The target is NGG1p interacting factor NIF3 from Gammaproteobacteria, possibly a single domain of it. Its site combines two helical stretches, a short strand and neighboring loops, and the binder is a nanobody.

Target sequence: MRLAPVYRVTVFVPPAHVDALLASIAAVDDLAMGGYSEAMWISPGVTEQFRPGIDAHPTLGTRGELSRADSVRIEFALPRDPARLERLLRDGIHAHHPWEVPAVFVDESMFPLPDAAP

Starting nanobody: EVQLVESGGGLVQPGGSLRLSCTTSTSTVIFNTMGWYRQAPGKQRELVASINKNGVTVYADSMKGRFTISRDNARNTVFLEMNNLTTEDTAVYYCNAYNKRGRYSAYDYWGQGTQVTVSS

Folding the sequences together gives this model.
């Protein structure tokens, strides 16, 4: 058993745009690890909460009021390669995410893999 | 007010082809992304294809090789070329277009849909 260093990426997206985002991520990087590719965790049923500020131009919610909206959490991992991560964030996520500033988080983590089999 | 109008749907035999187009009521806005979705009776709406303003495309796996999305930015028009159609492609096809704006905000527009029926 070995621990592979990875980036763990989390992104939140409105439900209507999930399919386009998943396809965009997969088009940029196959996320190959442990004999599988395109492994992603898709968690529906998320509620995002926010309050648009006085200077916001909301299309969702009203200035000064607490708003809630449905969302989907998408998670995946990739080896710790900064160039691959940058391409995924730019071309995979931002390019086909409906928001200019999407909620995206990147964590450094470890992924256990079996040793190579004989 | 921006309106999206789909055209090109209809009845076609299996193995046939159709070309869908979607026009907008405005020529002054270039959308960040335009796309096609479809919904068959009793099923959830699903992505067919999407294209951004720079011409980068994504396709659902089942559409690769049979369907081609393209856009004309000057006319704010998106097209879907559909080839080798089967009865499984029968659905209402919806045009989508959006522009991003800040956080939690996008101008997101959907057409009323055009029916595609694949039947012998």
């Amino acid at each position: 058993m070995r621990l592979a260093p990875v980036y763990r990426v989390t992104v939140f997206v409105p439900p209507a745009h999930v399919d386009a985002l998943l396809a965009s991520i997969a088009a940029v990087d196959d996320l190959a690890m442990g004999g599988y590719s395109e492994a992603m965790w898709i968690s529906p049923g998320v509620t995002e909460q926010f309050r648009p500020g006085i200077d916001a131009h909301p299309t969702l919610g009203t200035r000064g009021e607490l708003s809630r909206a449905d969302s989907v959490r998408i998670e995946f991992a990739l080896p710790r390669d900064p160039a691959r991560l940058e391409r995924l964030l730019r071309d995979g996520i931002h390019a086909h995410h409906p928001w200019e500033v999407p909620a995206v988080f990147v964590d450094e983590s470890m992924f256990p893999l079996p040793d190579a089999a004989p | 007010e921006v309106q999206l109008v789909e055209s090109g749907g209809g009845l076609v035999q299996p193995g046939g082809s159709l070309r869908l187009s979607c026009t907008t009521s405005t020529s002054t806005v270039i959308f960040n992304t335009m796309g096609w979705y479809r919904q068959a009776p009793g099923k959830q709406r699903e992505l067919v294809a999407s294209i951004n303003k720079n011409g980068v495309t994504v396709y659902a796996d089942s559409m690769k090789g049979r369907f081609t999305i393209s856009r004309d930015n000057a006319r704010n028009t998106v097209f879907l070329e559909m080839n080798n159609l089967t009865t499984e492609d029968t659905a209402v096809y919806y045009c989508n277009a959006y522009n991003k704006r800040g956080r939690y905000s996008a101008y997101d527009y959907w057409g009323q849909g055009t029916q595609v029926t694949v039947s012998s």

Every structure here, and every gain, loss or tie, is a computational estimate rather than a measurement. Numbering runs sequentially along each chain, without an antibody scheme. Each step mutates the nanobody and is compared with the parent sequence, the best so far, which carries on unless a replacement is named.

What does V56G do in CDR2, where the valine only grazes target H96?

Prediction: The ranking hardly moves. Glycine stays just as marginally in touch with H96, suggesting that the valine side chain contributes little.

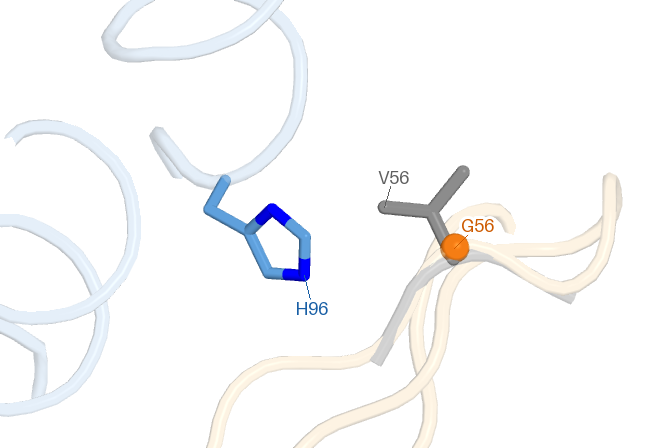
V56G beside target H96, with the old side chain in gray, the new one in orange and target residues in blue. In every panel, a dashed line is a polar contact in that particular model; the text follows the consensus of the predictions, so the two can differ.

CDR3's S105 hydrogen-bonds to target T59 and to the backbone of H57 and T59. How does S105L fare?

Prediction: It ranks about level with the parent sequence. Leucine cannot make the hydroxyl's bonds, but without a reliable model of the complex the tie is unexplained.

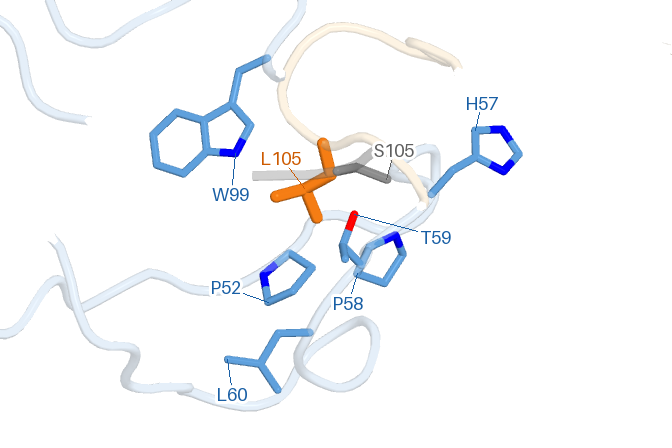
S105L with target H57, P58, T59 and L60.

What follows from Y107N, which replaces a CDR3 ring resting on target T59?

Prediction: Binding is expected to stay much the same. The binder's placement is uncertain, so this only hints that the ring is dispensable.

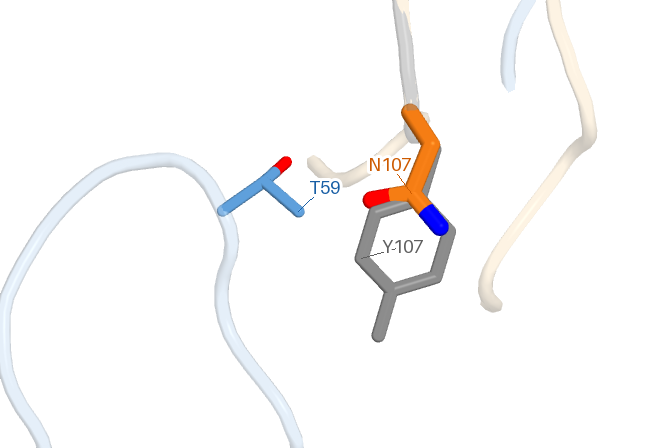
Y107N beside target T59.

N52 in CDR2 lies at the fringe of target A95 and H96. What is the effect of N52T?

Prediction: This ranks far higher and becomes the parent sequence. Threonine touches the same residues just as lightly, so contacts do not explain the gain. Its branched side chain may help steady CDR2.

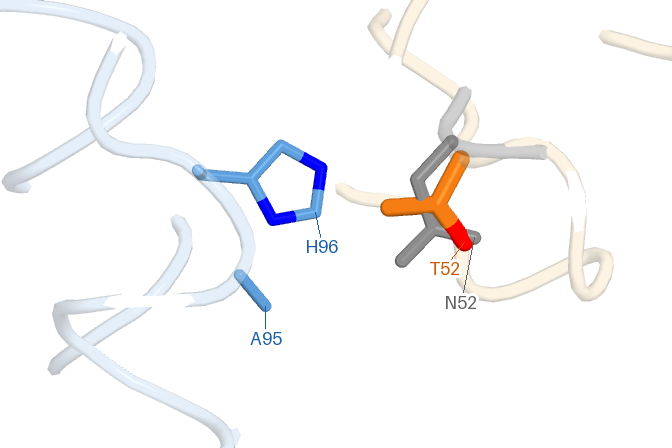
N52T with target A95 and H96.

CDR1's T33 also brushes target A95 and H96. What happens with T33I?

Prediction: The design ranks far lower, and no dependable binding arrangement emerges. The larger isoleucine may lack room among its present neighbors.

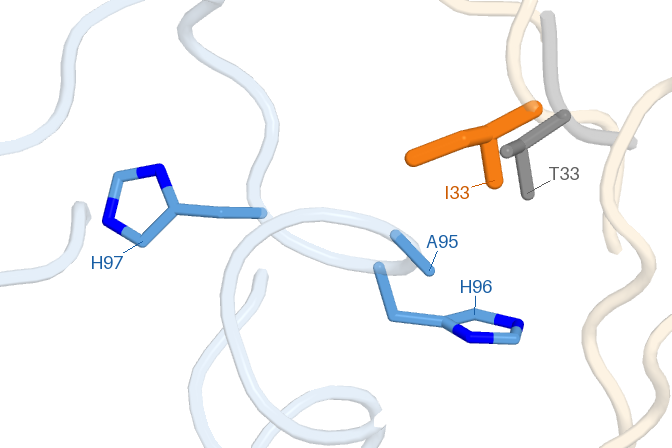
T33I near target A95, H96 and H97.

What about T33I+Y98V, which also replaces a CDR3 tyrosine lying against target H17, H97 and P98?

Prediction: The pair is predicted to improve binding greatly and becomes the parent sequence. I33 now sits against target H96, V98 keeps only target P98, and binder T52 settles onto A95. Binder R101 and A106 lose their packing against target H57 and P98, respectively. Since T33I alone ranks far lower, removing the ring plausibly makes room for isoleucine. Y98V is not tested alone.

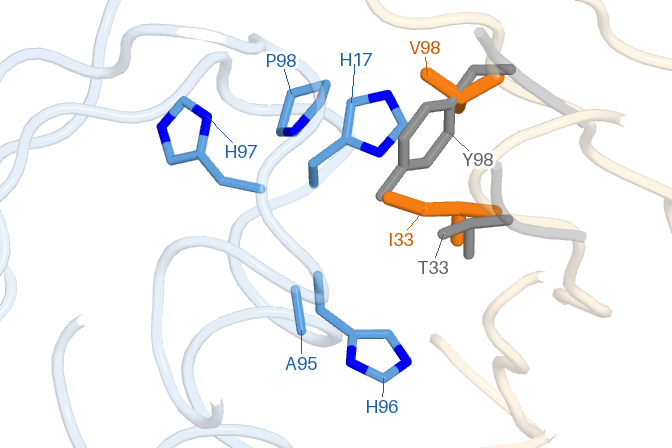
T33I+Y98V with target H17, A95, H96, H97 and P98.

In CDR3, K100 hydrogen-bonds to the backbone of target H94 and H97 and lies along P98, W99 and E100. Binder Y104 hydrogen-bonds to target E48 and nestles against E48, F50 and W99. How does K100R+Y104F compare?

Prediction: It ranks lower. Arginine adds a bond to the target A95 backbone, but phenylalanine retains only W99. Binder G102 loses its bond to target V101, and binder S105 loses bonds to H57 and T59. The missing tyrosine hydroxyl may matter, though the mutations are not separated.

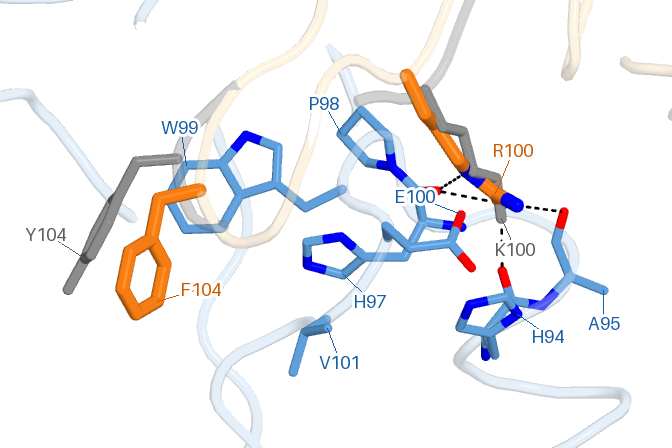
K100R+Y104F with target H94, A95, H97, P98, W99, E100 and V101.

S50 in CDR2 sits just within reach of target A20 and H96. What does S50K change?

Prediction: A large drop in rank follows. Lysine contacts A20 and the backbone of binder V56 bonds to H96, but framework L47 loses its backbone bond to target D19. A long, charged side chain here may push the binder out of position.

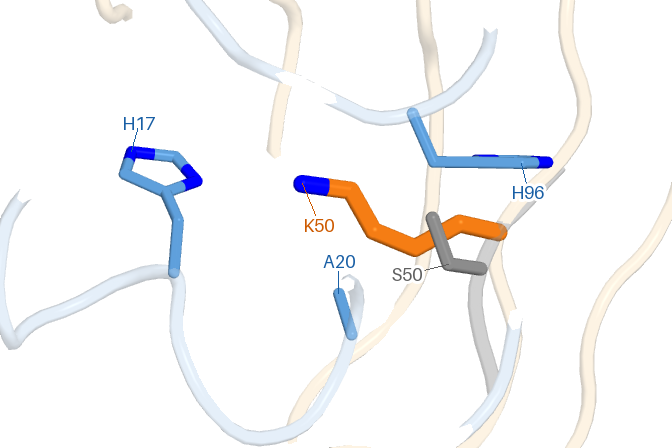
S50K with target H17, A20 and H96.

CDR2's V58 rests on target A23, S24 and H96, while CDR3's A106 bonds through its backbone to target T59. What comes of V58W+A106T?

Prediction: The combination is expected to impair binding severely, and its modelled placement is unreliable. Tryptophan may be too bulky against the helix, but either mutation could be responsible.

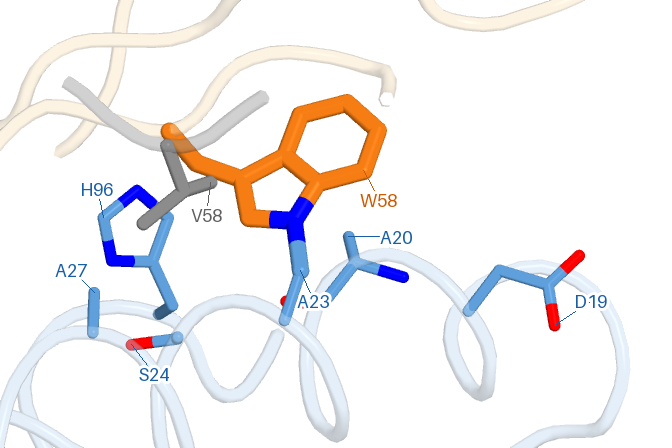
V58W with target A20, A23, S24, A27 and H96.

How does V58P+S105P do, altering that same valine and the serine bonded to target H57 and T59?

Prediction: It falls far below the parent sequence, with no trustworthy model of the complex. Proline restricts the backbone and cannot donate hydrogen bonds, which could disturb either CDR.

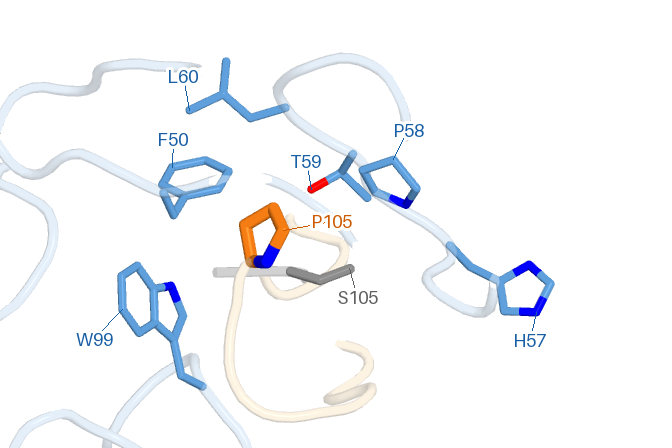
S105P with target H57, P58, T59 and L60.

What if Y107R puts a charged side chain in place of the ring on target T59?

Prediction: The variant ranks lower. Arginine still lies against T59, so the contacts offer no clear reason, though its charge finds no partner.

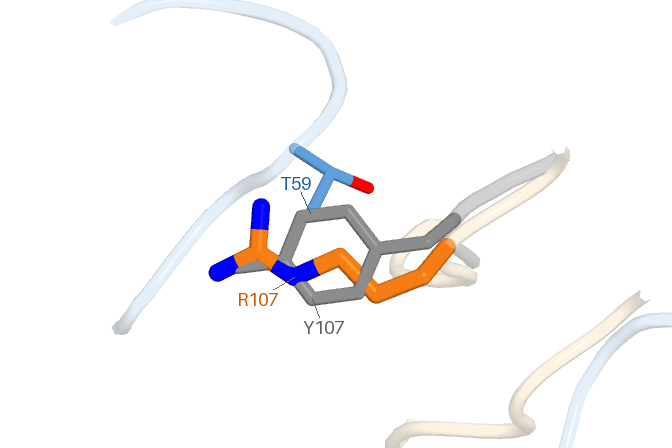
Y107R beside target T59.

What does Y104K do where tyrosine meets target E48, F50 and W99?

Prediction: Binding is predicted to weaken. Lysine forms a salt bridge with E48 and still reaches F50 and W99, while binder S105 loses a bond to target T59. Charge pairing apparently cannot replace the ring's fit.

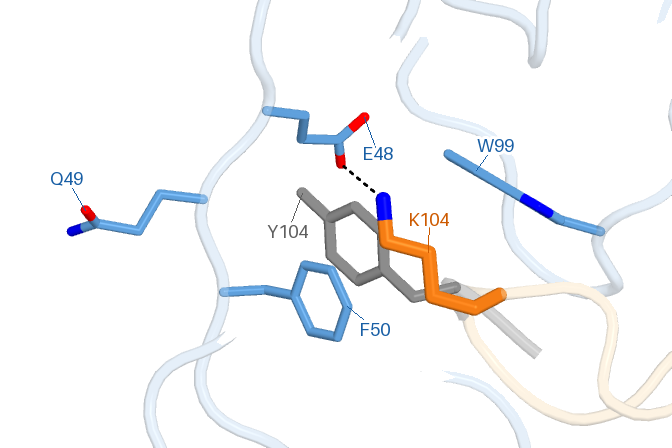
Y104K with target E48, Q49, F50 and W99.

And Y104V, with a short hydrophobic side chain facing those same residues?

Prediction: This also ranks lower. Valine only skims target W99, and binder L47 and S105 lose bonds to target D19 and T59, respectively. It seems too short to span the patch.

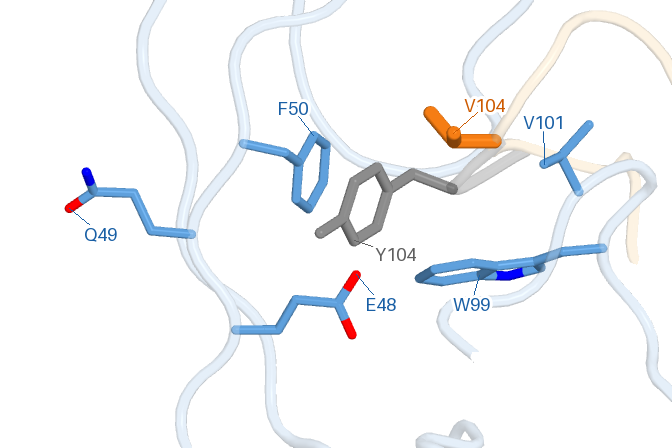
Y104V with target E48, F50, W99 and V101.

Binder V98 leans on target P98. What is the result of V98F?

Prediction: The rank drops sharply. Phenylalanine adds contact with target H17, but binder L47 loses its bond to D19 and binder K100 comes away from target P98. Both tyrosine and phenylalanine fare far worse than valine alongside binder I33, which suggests crowding.

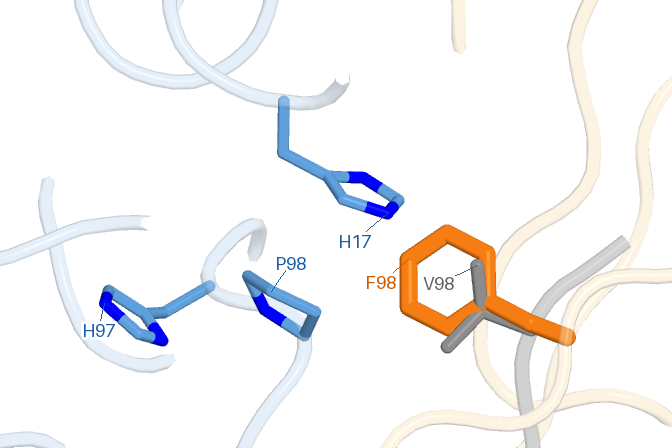
V98F with target H17, H97 and P98.

How does V58I+Y104P compare, changing the valine on target A23, S24 and H96 and the tyrosine on E48, F50 and W99?

Prediction: It places below the parent sequence. Isoleucine additionally reaches target A20, while proline keeps only W99. Binder G102 loses its bond to target V101, and binder S105 loses bonds to H57 and T59. Losing the tyrosine is a plausible cause, leaving V58I's own effect unknown.

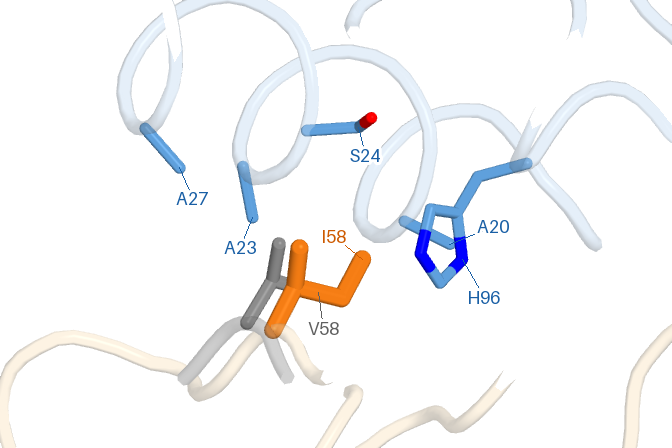
V58I with target A20, A23, S24 and H96.

Binder I33 contacts target H96, and the backbone of binder A106 bonds to target T59. What does I33L+A106L bring?

Prediction: The pair is expected to impair binding. Both contacts survive, and binder K100 and G102 gain bonds to target A95 and E100, yet binder S105 loses one to T59. The contacts do not settle why it ranks lower, or which leucine matters.

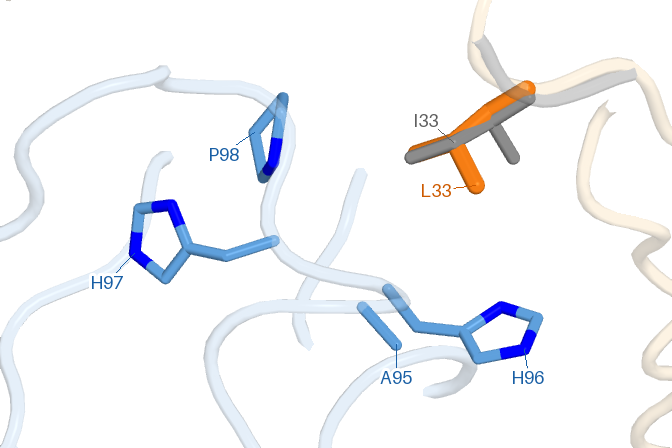
I33L with target A95, H96, H97 and P98.

What happens with K100R+A106F, at the lysine bonded to the backbone of target H94 and H97 and the alanine bonded to T59?

Prediction: The ranking is essentially unchanged. Arginine again adds a bond to target A95, and phenylalanine keeps the T59 bond while contacting target P14, H17, P98 and W99. Binder G102 and Y104 lose their bonds to target V101 and E48, so gains and losses may cancel.

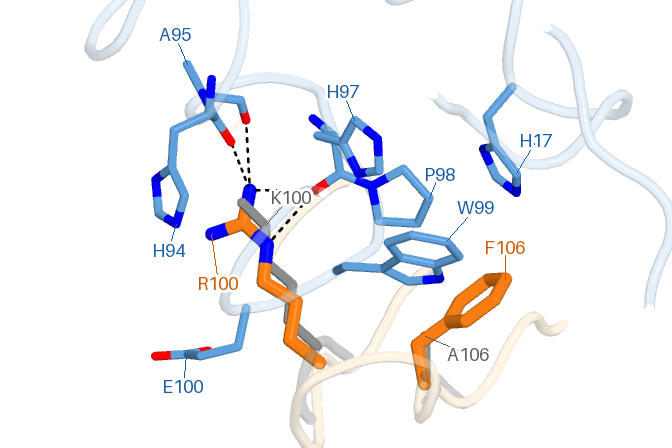
K100R+A106F with target H17, H94, A95, H97, P98, W99 and E100.

The best design overall carries T33I+N52T+Y98V. It ranks far higher than the start, and its interface is modelled with confidence.

Final nanobody: EVQLVESGGGLVQPGGSLRLSCTTSTSTVIFNIMGWYRQAPGKQRELVASITKNGVTVYADSMKGRFTISRDNARNTVFLEMNNLTTEDTAVYYCNAVNKRGRYSAYDYWGQGTQVTVSS

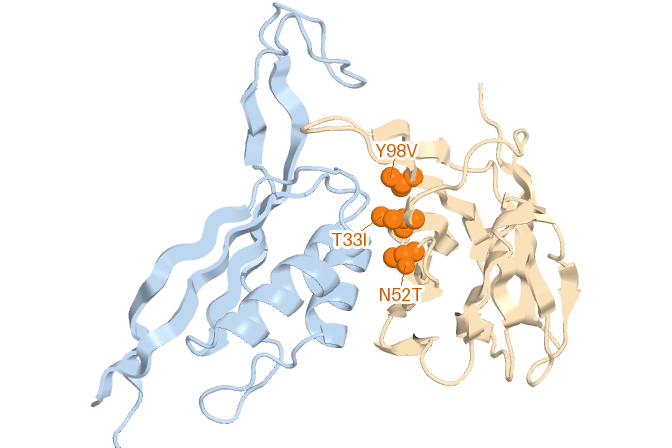
The whole final complex, with the target in pale blue, the binder in pale orange and side chains that differ from the start as orange spheres.

What does this target want from a binder? The predictions favor compact, branched side chains around target A95, H96 and P98: threonine at binder position 52, and isoleucine at 33 together with valine at 98. Binder V58 covers target A23, S24 and H96, while the backbone of framework L47 bonds to target D19.

In CDR3, the predictions favor tyrosine at 104, offering a hydroxyl to target E48 and a ring to F50 and W99. Position 100 suits a long, basic side chain that reaches the backbone of target H94 and H97. Binder G102 pairs with the backbone of target E100 and V101, binder S105 and A106 bond to the loop around T59, and binder D108 bonds to target H17.

The predictions argue against an aromatic at binder position 98 alongside I33, lysine at 50, arginine at 107 and replacing Y104. Tryptophan or proline at 58 is suspect, though each appears only with another mutation. Added contacts alone are a poor guide, since several variants gain them while losing hydrogen bonds elsewhere and rank no higher.